User: The target is a NIPSNAP domain-containing protein from Trichoderma.

Target sequence: MKFQTLAPVLSSTVAIFTHAATAQKTICAGTTGEWFSMAVYPQIHNATYDSTFDMGYYSQQQMPWIYSLFKPFGMTGYTITTLGLDAPYSTLTLMYFPTAEQFEEALAAHGDEIFARVPLFSSEYPPHYIGQVYNITV

Starting nanobody, numbered sequentially along the chain: EVQLVESGGGLVQPGRSLTLSCAASGFTVDNYQLGWYRQAPGKQRELVAAIFKKVPVYADSVKGRFTISRDNAKNSIYLQMNSLRPEDTALYYCAAHDMDSDTNPYWGQGTQVTVSS

In silico complex, binder last:
Amino acid sequence: MKFQTLAPVLSSTVAIFTHAATAQKTICAGTTGEWFSMAVYPQIHNATYDSTFDMGYYSQQQMPWIYSLFKPFGMTGYTITTLGLDAPYSTLTLMYFPTAEQFEEALAAHGDEIFARVPLFSSEYPPHYIGQVYNITV
Amino acid sequence: EVQLVESGGGLVQPGRSLTLSCAASGFTVDNYQLGWYRQAPGKQRELVAAIFKKVPVYADSVKGRFTISRDNAKNSIYLQMNSLRPEDTALYYCAAHDMDSDTNPYWGQGTQVTVSS
Repeated sequence: MKFQTLAPVLSSTVAIFTHAATAQKTICAGTTGEWFSMAVYPQIHNATYDSTFDMGYYSQQQMPWIYSLFKPFGMTGYTITTLGLDAPYSTLTLMYFPTAEQFEEALAAHGDEIFARVPLFSSEYPPHYIGQVYNITV
Repeated sequence: EVQLVESGGGLVQPGRSLTLSCAASGFTVDNYQLGWYRQAPGKQRELVAAIFKKVPVYADSVKGRFTISRDNAKNSIYLQMNSLRPEDTALYYCAAHDMDSDTNPYWGQGTQVTVSS
């Protein structure tokens, strides 16, 4: 009788694949004590003025580029969130870092070129704030 | 108070050049973005070029033809417009945006550029 050793190996291969998929779900930014930089882009629509925001450019060009610049400084991730059409802001971005100092260093190194590009995708400059994650419940 | 005064607009033939100037007063420039915007009749105002500190950006439609520059000694910015086209016809505005505050930008009154044969 040949050992059906390949059948156990095939089962082990399936288990390895399952573990790899599970491992991808354990990494996230925004954990307790992390710092974030928040940018919110104004949304203005009245009789004489309509603000503009190019989400395609922002999500596909600007933010991946910022991530490539900031990752060496410890950036752990970011989120881009759309807000409702009646909200005073159209877009919210959070960028996460382990410490406030890491963000400050990243901004000192690259902030000028990042802020200079805002008019390419937004008619409005975003107010921005820094904060610290107090707690998370999952 | 921030004040911006544009000059240098006019009527020019296609393919020619024109330089716009914007004199600024009432601010110290370290954290302002300065820029040129334009508005043709019936259209929304659009970015032409902006500069923050030493970093310029350009709209795709003018890249390679227009150059923004800043002269801090004169508290002024300039737009050198080369190879002008009829579609560049618009009212051109200078703008200043304070990058440290959540305030509306300051706008000049505009200078008309007309590109026509």

Every structure and binding outcome discussed here is a computational prediction, not a measurement.

What does D102V, in the nanobody's CDR3 loop, do?

Advisor: It is expected to help, and becomes the running best. Both aspartate and valine rest against target P127. With that contact unchanged, the gain plausibly comes from removing a negative charge beside a nonpolar proline ring.

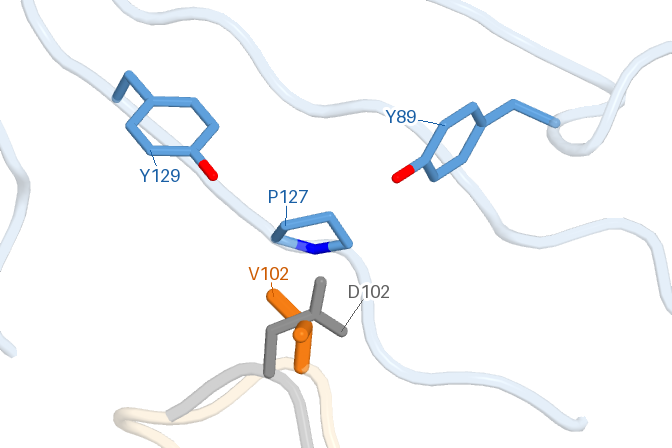
D102V near target Y89, P127 and Y129, with the old side chain gray, the new one orange and target residues blue. These views use one predicted model apiece and draw its polar contacts as dashes; the text follows the consensus of the predictions, so the two can differ.

User: And V102Q at the same spot?

Advisor: Predicted binding is about the same, so valine stays. Glutamine also lies against target P127. Since a polar, neutral side chain serves equally well, losing the charge seems more important than adding hydrophobicity.

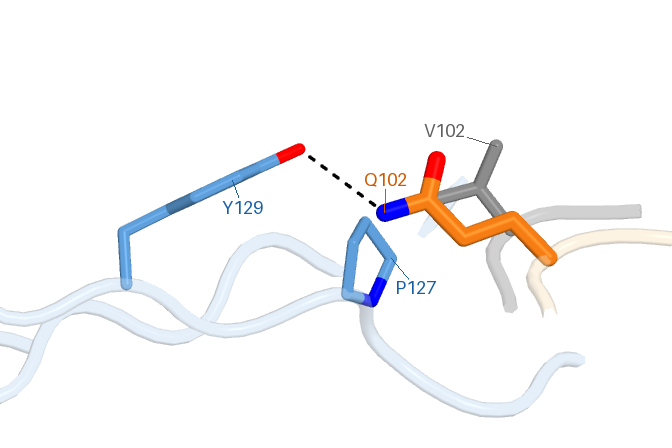
V102Q beside target P127 and Y129.

User: What about V57W, in CDR2?

Advisor: The modelled interface deteriorates sharply. Valine sits against A116 and R117 on a target helix, whereas the tryptophan variant has no reliable placement on the target. The large ring may not fit, though there are no new contacts to confirm that.

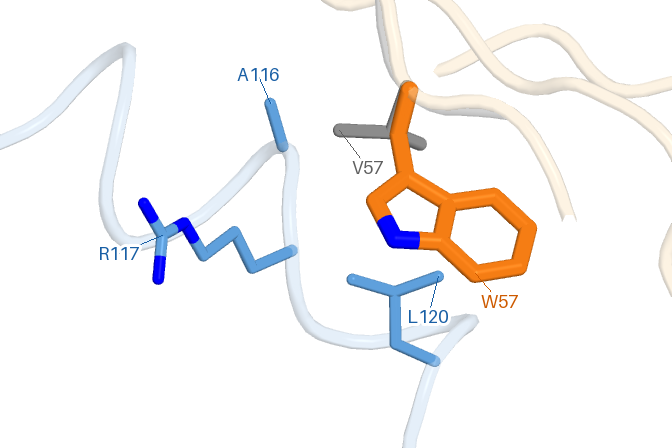
V57W laid onto the earlier design's pose, with target A116, R117 and L120.

User: How does V57Y/N104F fare?

Advisor: This pair is predicted to weaken binding greatly. It replaces the valine against target A116 and R117, and a CDR3 asparagine with no stable contact. No dependable pose emerges. Bulk at binder position 57 is again a suspect, but the two effects cannot be separated.

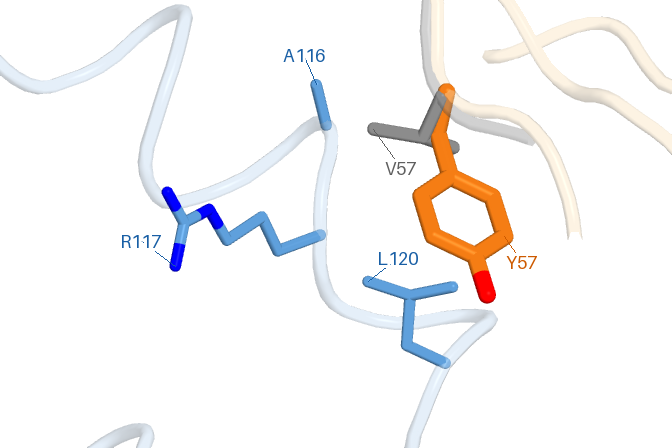
V57Y superimposed on the earlier design's pose, near target A116, R117 and L120.

User: And V57W/M99Y?

Advisor: It is expected to hurt badly. In the running best, M99 in CDR3 leans on target F115 and Y125; this variant cannot be placed with confidence. V57W does that alone, so the round says little about tyrosine at 99.

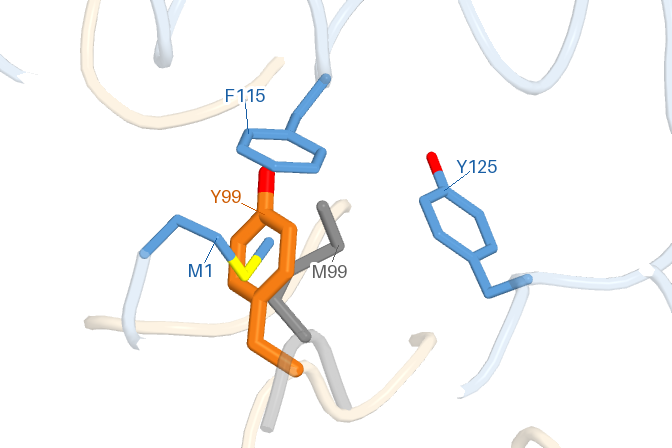
M99Y laid onto the earlier design's pose, with target M1, F115 and Y125.

User: What happens with K53L, in CDR2?

Advisor: Predicted binding becomes much weaker. Lysine lies against target D112 and forms a salt bridge with it. Leucine still touches D112 but cannot pair with its charge, which probably explains the loss. A new contact between binder A50 and target P119 does not compensate.

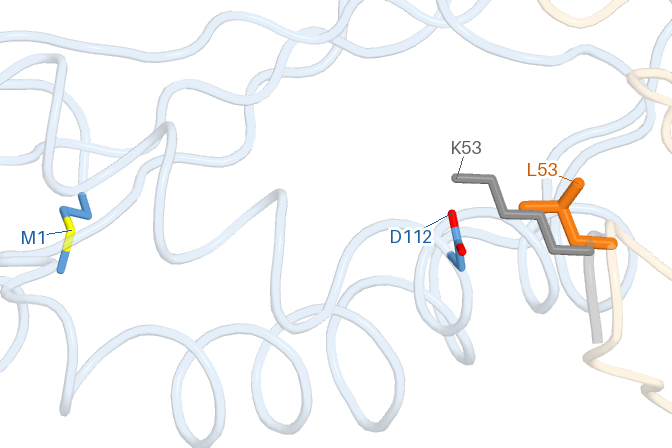
K53L near target M1 and D112.

User: What does Y58F/V102I do?

Advisor: The modelled interface is about as good as before, and neither mutation is kept. Either ring at CDR2 position 58 only grazes target L120, and isoleucine meets target P127 as valine does. Both are conservative swaps that preserve the contacts.

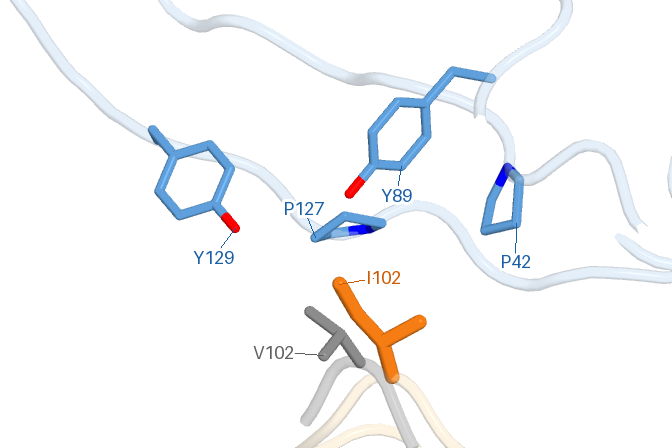
V102I among target P42, Y89, P127 and Y129.

User: How about H97N, in CDR3?

Advisor: Little change in binding is predicted, so histidine stays. Its contact with target Y125 disappears with the smaller asparagine, while binder A50 gains one with target P119. The loss and gain may offset each other.

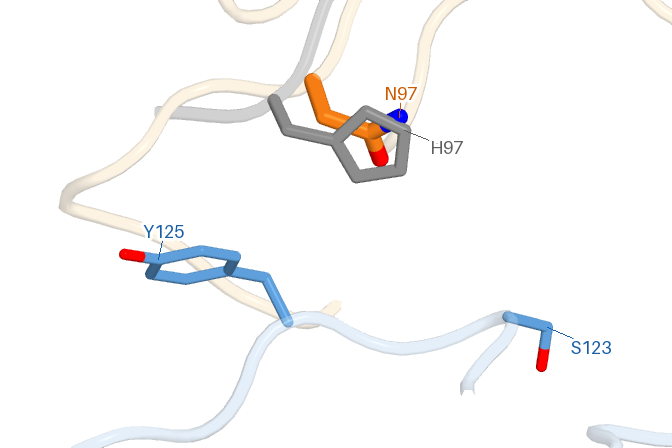
H97N beside target S123 and Y125.

User: And D100A, further along that loop?

Advisor: It is expected to make no real difference and is not carried forward. Neither aspartate nor alanine holds a lasting contact with the target, so removing this charge appears to matter little.

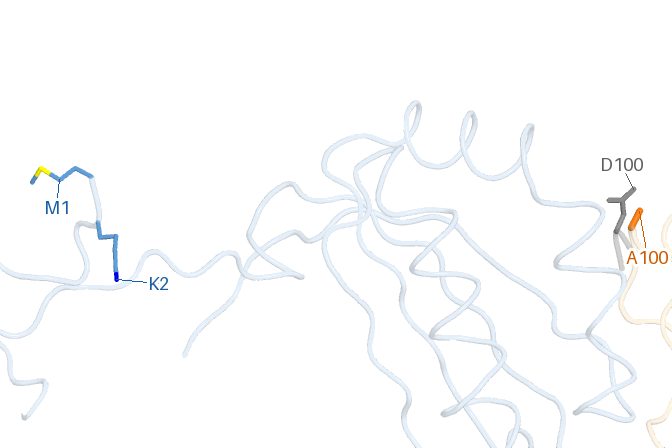
D100A with target M1 and K2.

User: What comes of F52V/V57W?

Advisor: The modelled interface deteriorates severely. F52, in CDR2, spreads its ring over target D112, F115 and A116, and the variant has no trustworthy pose. Valine would cover less of that helix, but V57W alone is enough to produce such a result.

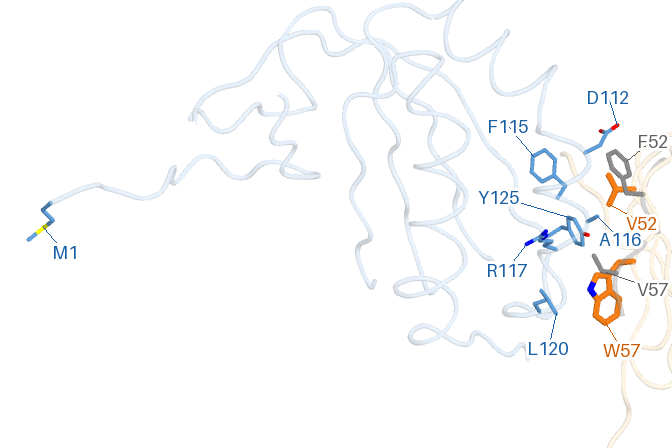
F52V/V57W with target residues including D112, F115, A116, R117 and L120.

User: What about M99R?

Advisor: It is predicted to strengthen binding greatly, and joins V102 in the running best. Methionine touches target F115 and Y125. Arginine keeps F115, gives up Y125, reaches target G111 and forms a salt bridge with target D112. Its long stem and positive tip seem well matched to an aromatic ring beside an acid.

Elsewhere, binder Q33 and V102 gain contacts with target F115, and framework Q44 hydrogen-bonds to the backbone of target D50.

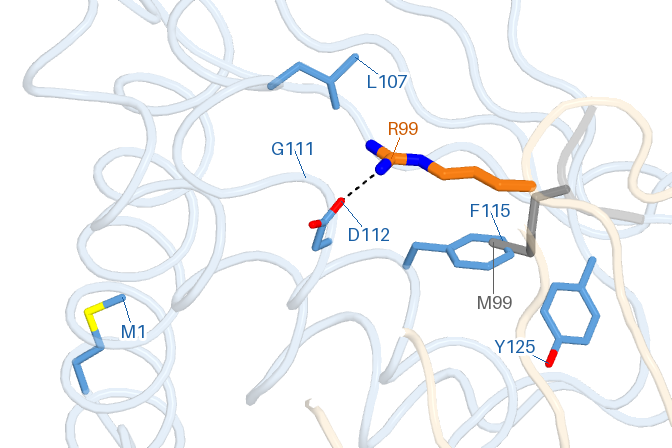
M99R with target residues including G111, D112, F115 and Y125.

User: How does H97G do on that background?

Advisor: It is expected to hurt a great deal. Histidine rests against target Y125, which glycine, lacking a side chain, hardly reaches. Binder Q44 loses its hold on target D50, and binder V102 leaves target F115. New contacts, from binder Q33 to the target F115 backbone and binder A50 to target P119, do not make up for this. Glycine may also loosen CDR3.

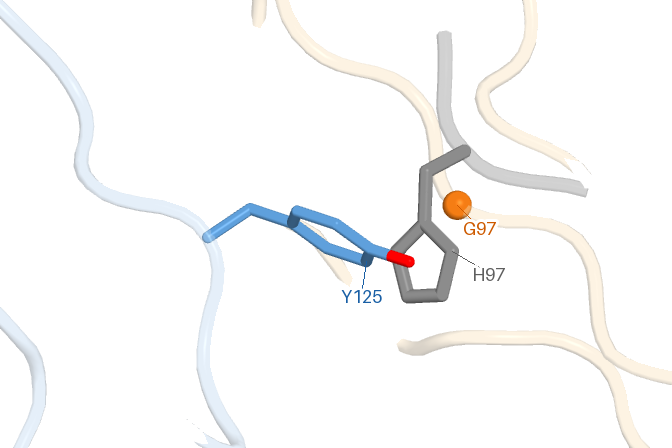
H97G beside target Y125.

User: And Y58W?

Advisor: Predicted binding holds roughly level, and tyrosine stays. Even the larger tryptophan only brushes target L120, suggesting that this position lies at the fringe of the interface.

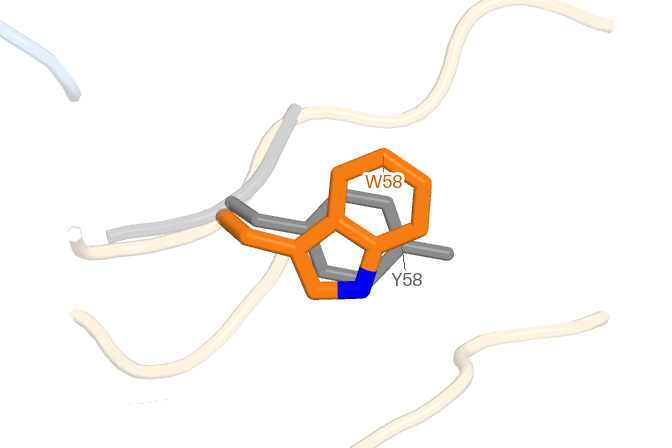
Y58W, with no target residue close enough to draw.

User: What does S101D/V102S do in CDR3?

Advisor: The modelled interface improves, and both mutations enter the running best. Neither serine nor aspartate at 101 has a stable target contact. At 102, valine by now touches target F115, Y125, P126 and P127, while the smaller serine keeps only F115 and Y125. These contacts do not explain the gain, and neither mutation can be credited alone.

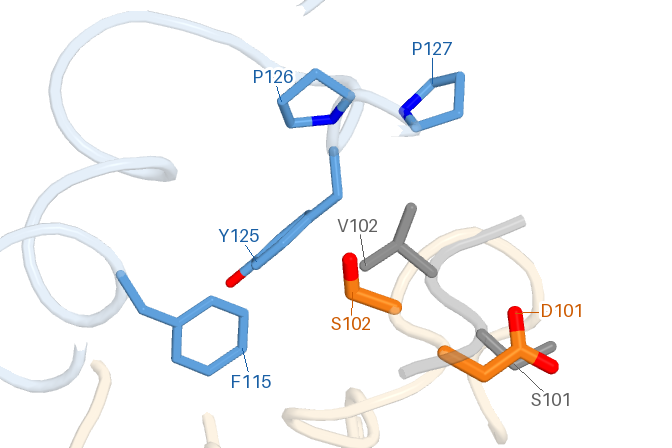
S101D/V102S near target F115, Y125, P126 and P127.

User: What about H97M?

Advisor: It is predicted to weaken binding. Methionine preserves the contact with target Y125, but binder Q44 lets go of target D50 and binder S102 loses target F115. A flexible chain may support the surrounding arrangement less well than histidine's flat ring.

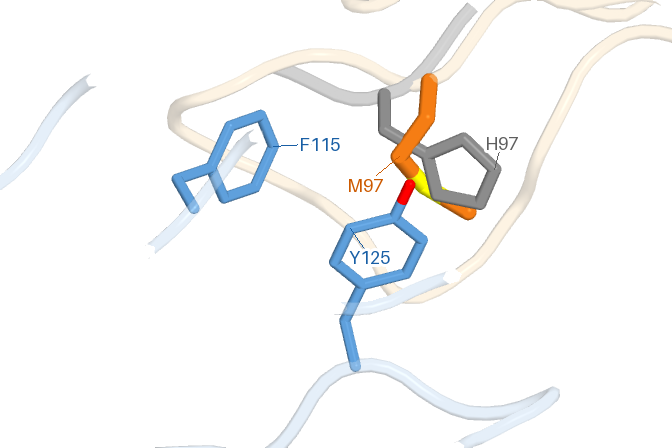
H97M beside target F115 and Y125.

User: How does A50N/H97V fare?

Advisor: The modelled interface deteriorates greatly. In CDR2, A50 scarcely reaches target P119, whereas asparagine hydrogen-bonds to the backbone of target A116. Valine at 97 still meets target Y125. Binder Y37 and V57 gain contacts with target P119 and A116 respectively, but binder Q33 loses P119 and binder Q44 loses target D50. This may reflect an unfavorable shift in how the nanobody sits, with neither mutation isolated as the cause.

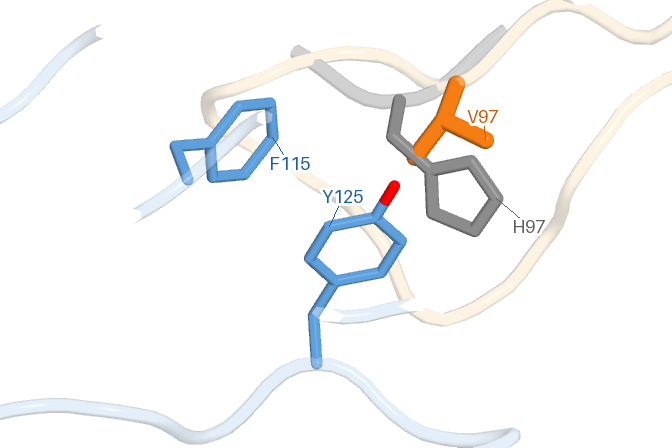
H97V near target F115 and Y125.

User: And F52Q?

Advisor: This one is expected to hurt. Glutamine touches target D112, F115 and A116 as phenylalanine does, and adds a hydrogen bond to D112, but binder K53 loses its salt bridge there. Binder Q33 moves its backbone hydrogen bond from target A116 to F115, and binder Q33 and Y37 make new contacts with target Y125. Glutamine may compete with the lysine while covering the helix less well than an aromatic ring.

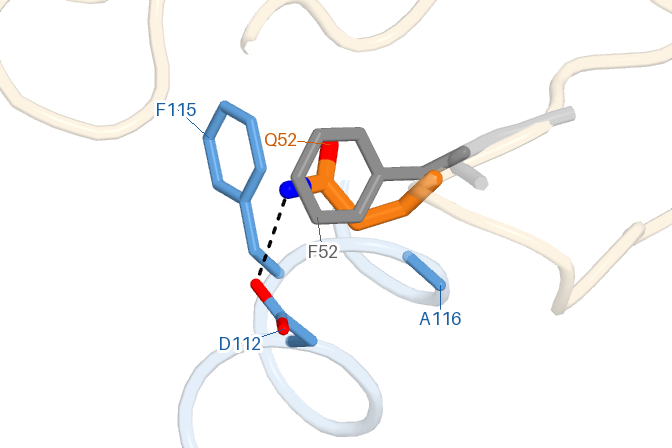
F52Q with target D112, F115 and A116.

User: Which design ranks highest overall?

Advisor: The one carrying M99R/S101D/D102S relative to the start. It is predicted to bind far better than the starting nanobody, and its interface is modelled with confidence.

Its sequence: EVQLVESGGGLVQPGRSLTLSCAASGFTVDNYQLGWYRQAPGKQRELVAAIFKKVPVYADSVKGRFTISRDNAKNSIYLQMNSLRPEDTALYYCAAHDRDDSTNPYWGQGTQVTVSS

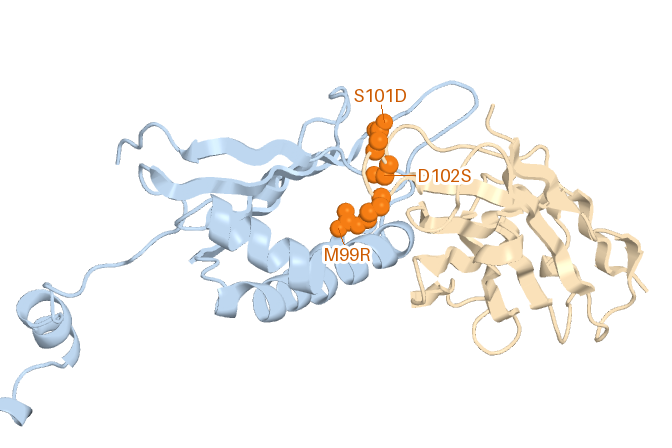
The whole final complex, with the target pale blue, the binder pale orange and side chains that differ from the start as orange spheres.

User: What does this target want from a binder?

Advisor: The predictions favor covering the target's helical surface from G111 to L120, with positive charges near its D112. Binder K53 and R99 both form salt bridges to that aspartate, and R99 also lies on target F115 and hydrogen-bonds to the G111 backbone.

Beside those charges, they favor aromatic F52 across target D112, F115 and A116, with aliphatic side chains further along: binder V55 on target A116, V57 on L120, and framework L47 on P119 and L120. Glutamines supply hydrogen bonds, from Q33 in CDR1 to target Y125 and the A116 backbone, and from framework Q44 to the target D50 backbone.

Against the target loop from Y125 to P127, the preferred design places H97, S102 and T103. Uncharged side chains appear to suit binder position 102, with serine ranking best when accompanied by D101. Binder position 58 tolerates other aromatics, and 100 tolerates alanine.

The predictions argue against large aromatics at binder position 57, losing the charge at 53, glutamine at 52 and aspartate at 102. They also disfavor glycine or methionine at 97 with R99 present, although asparagine there is tolerated in the earlier M99 background.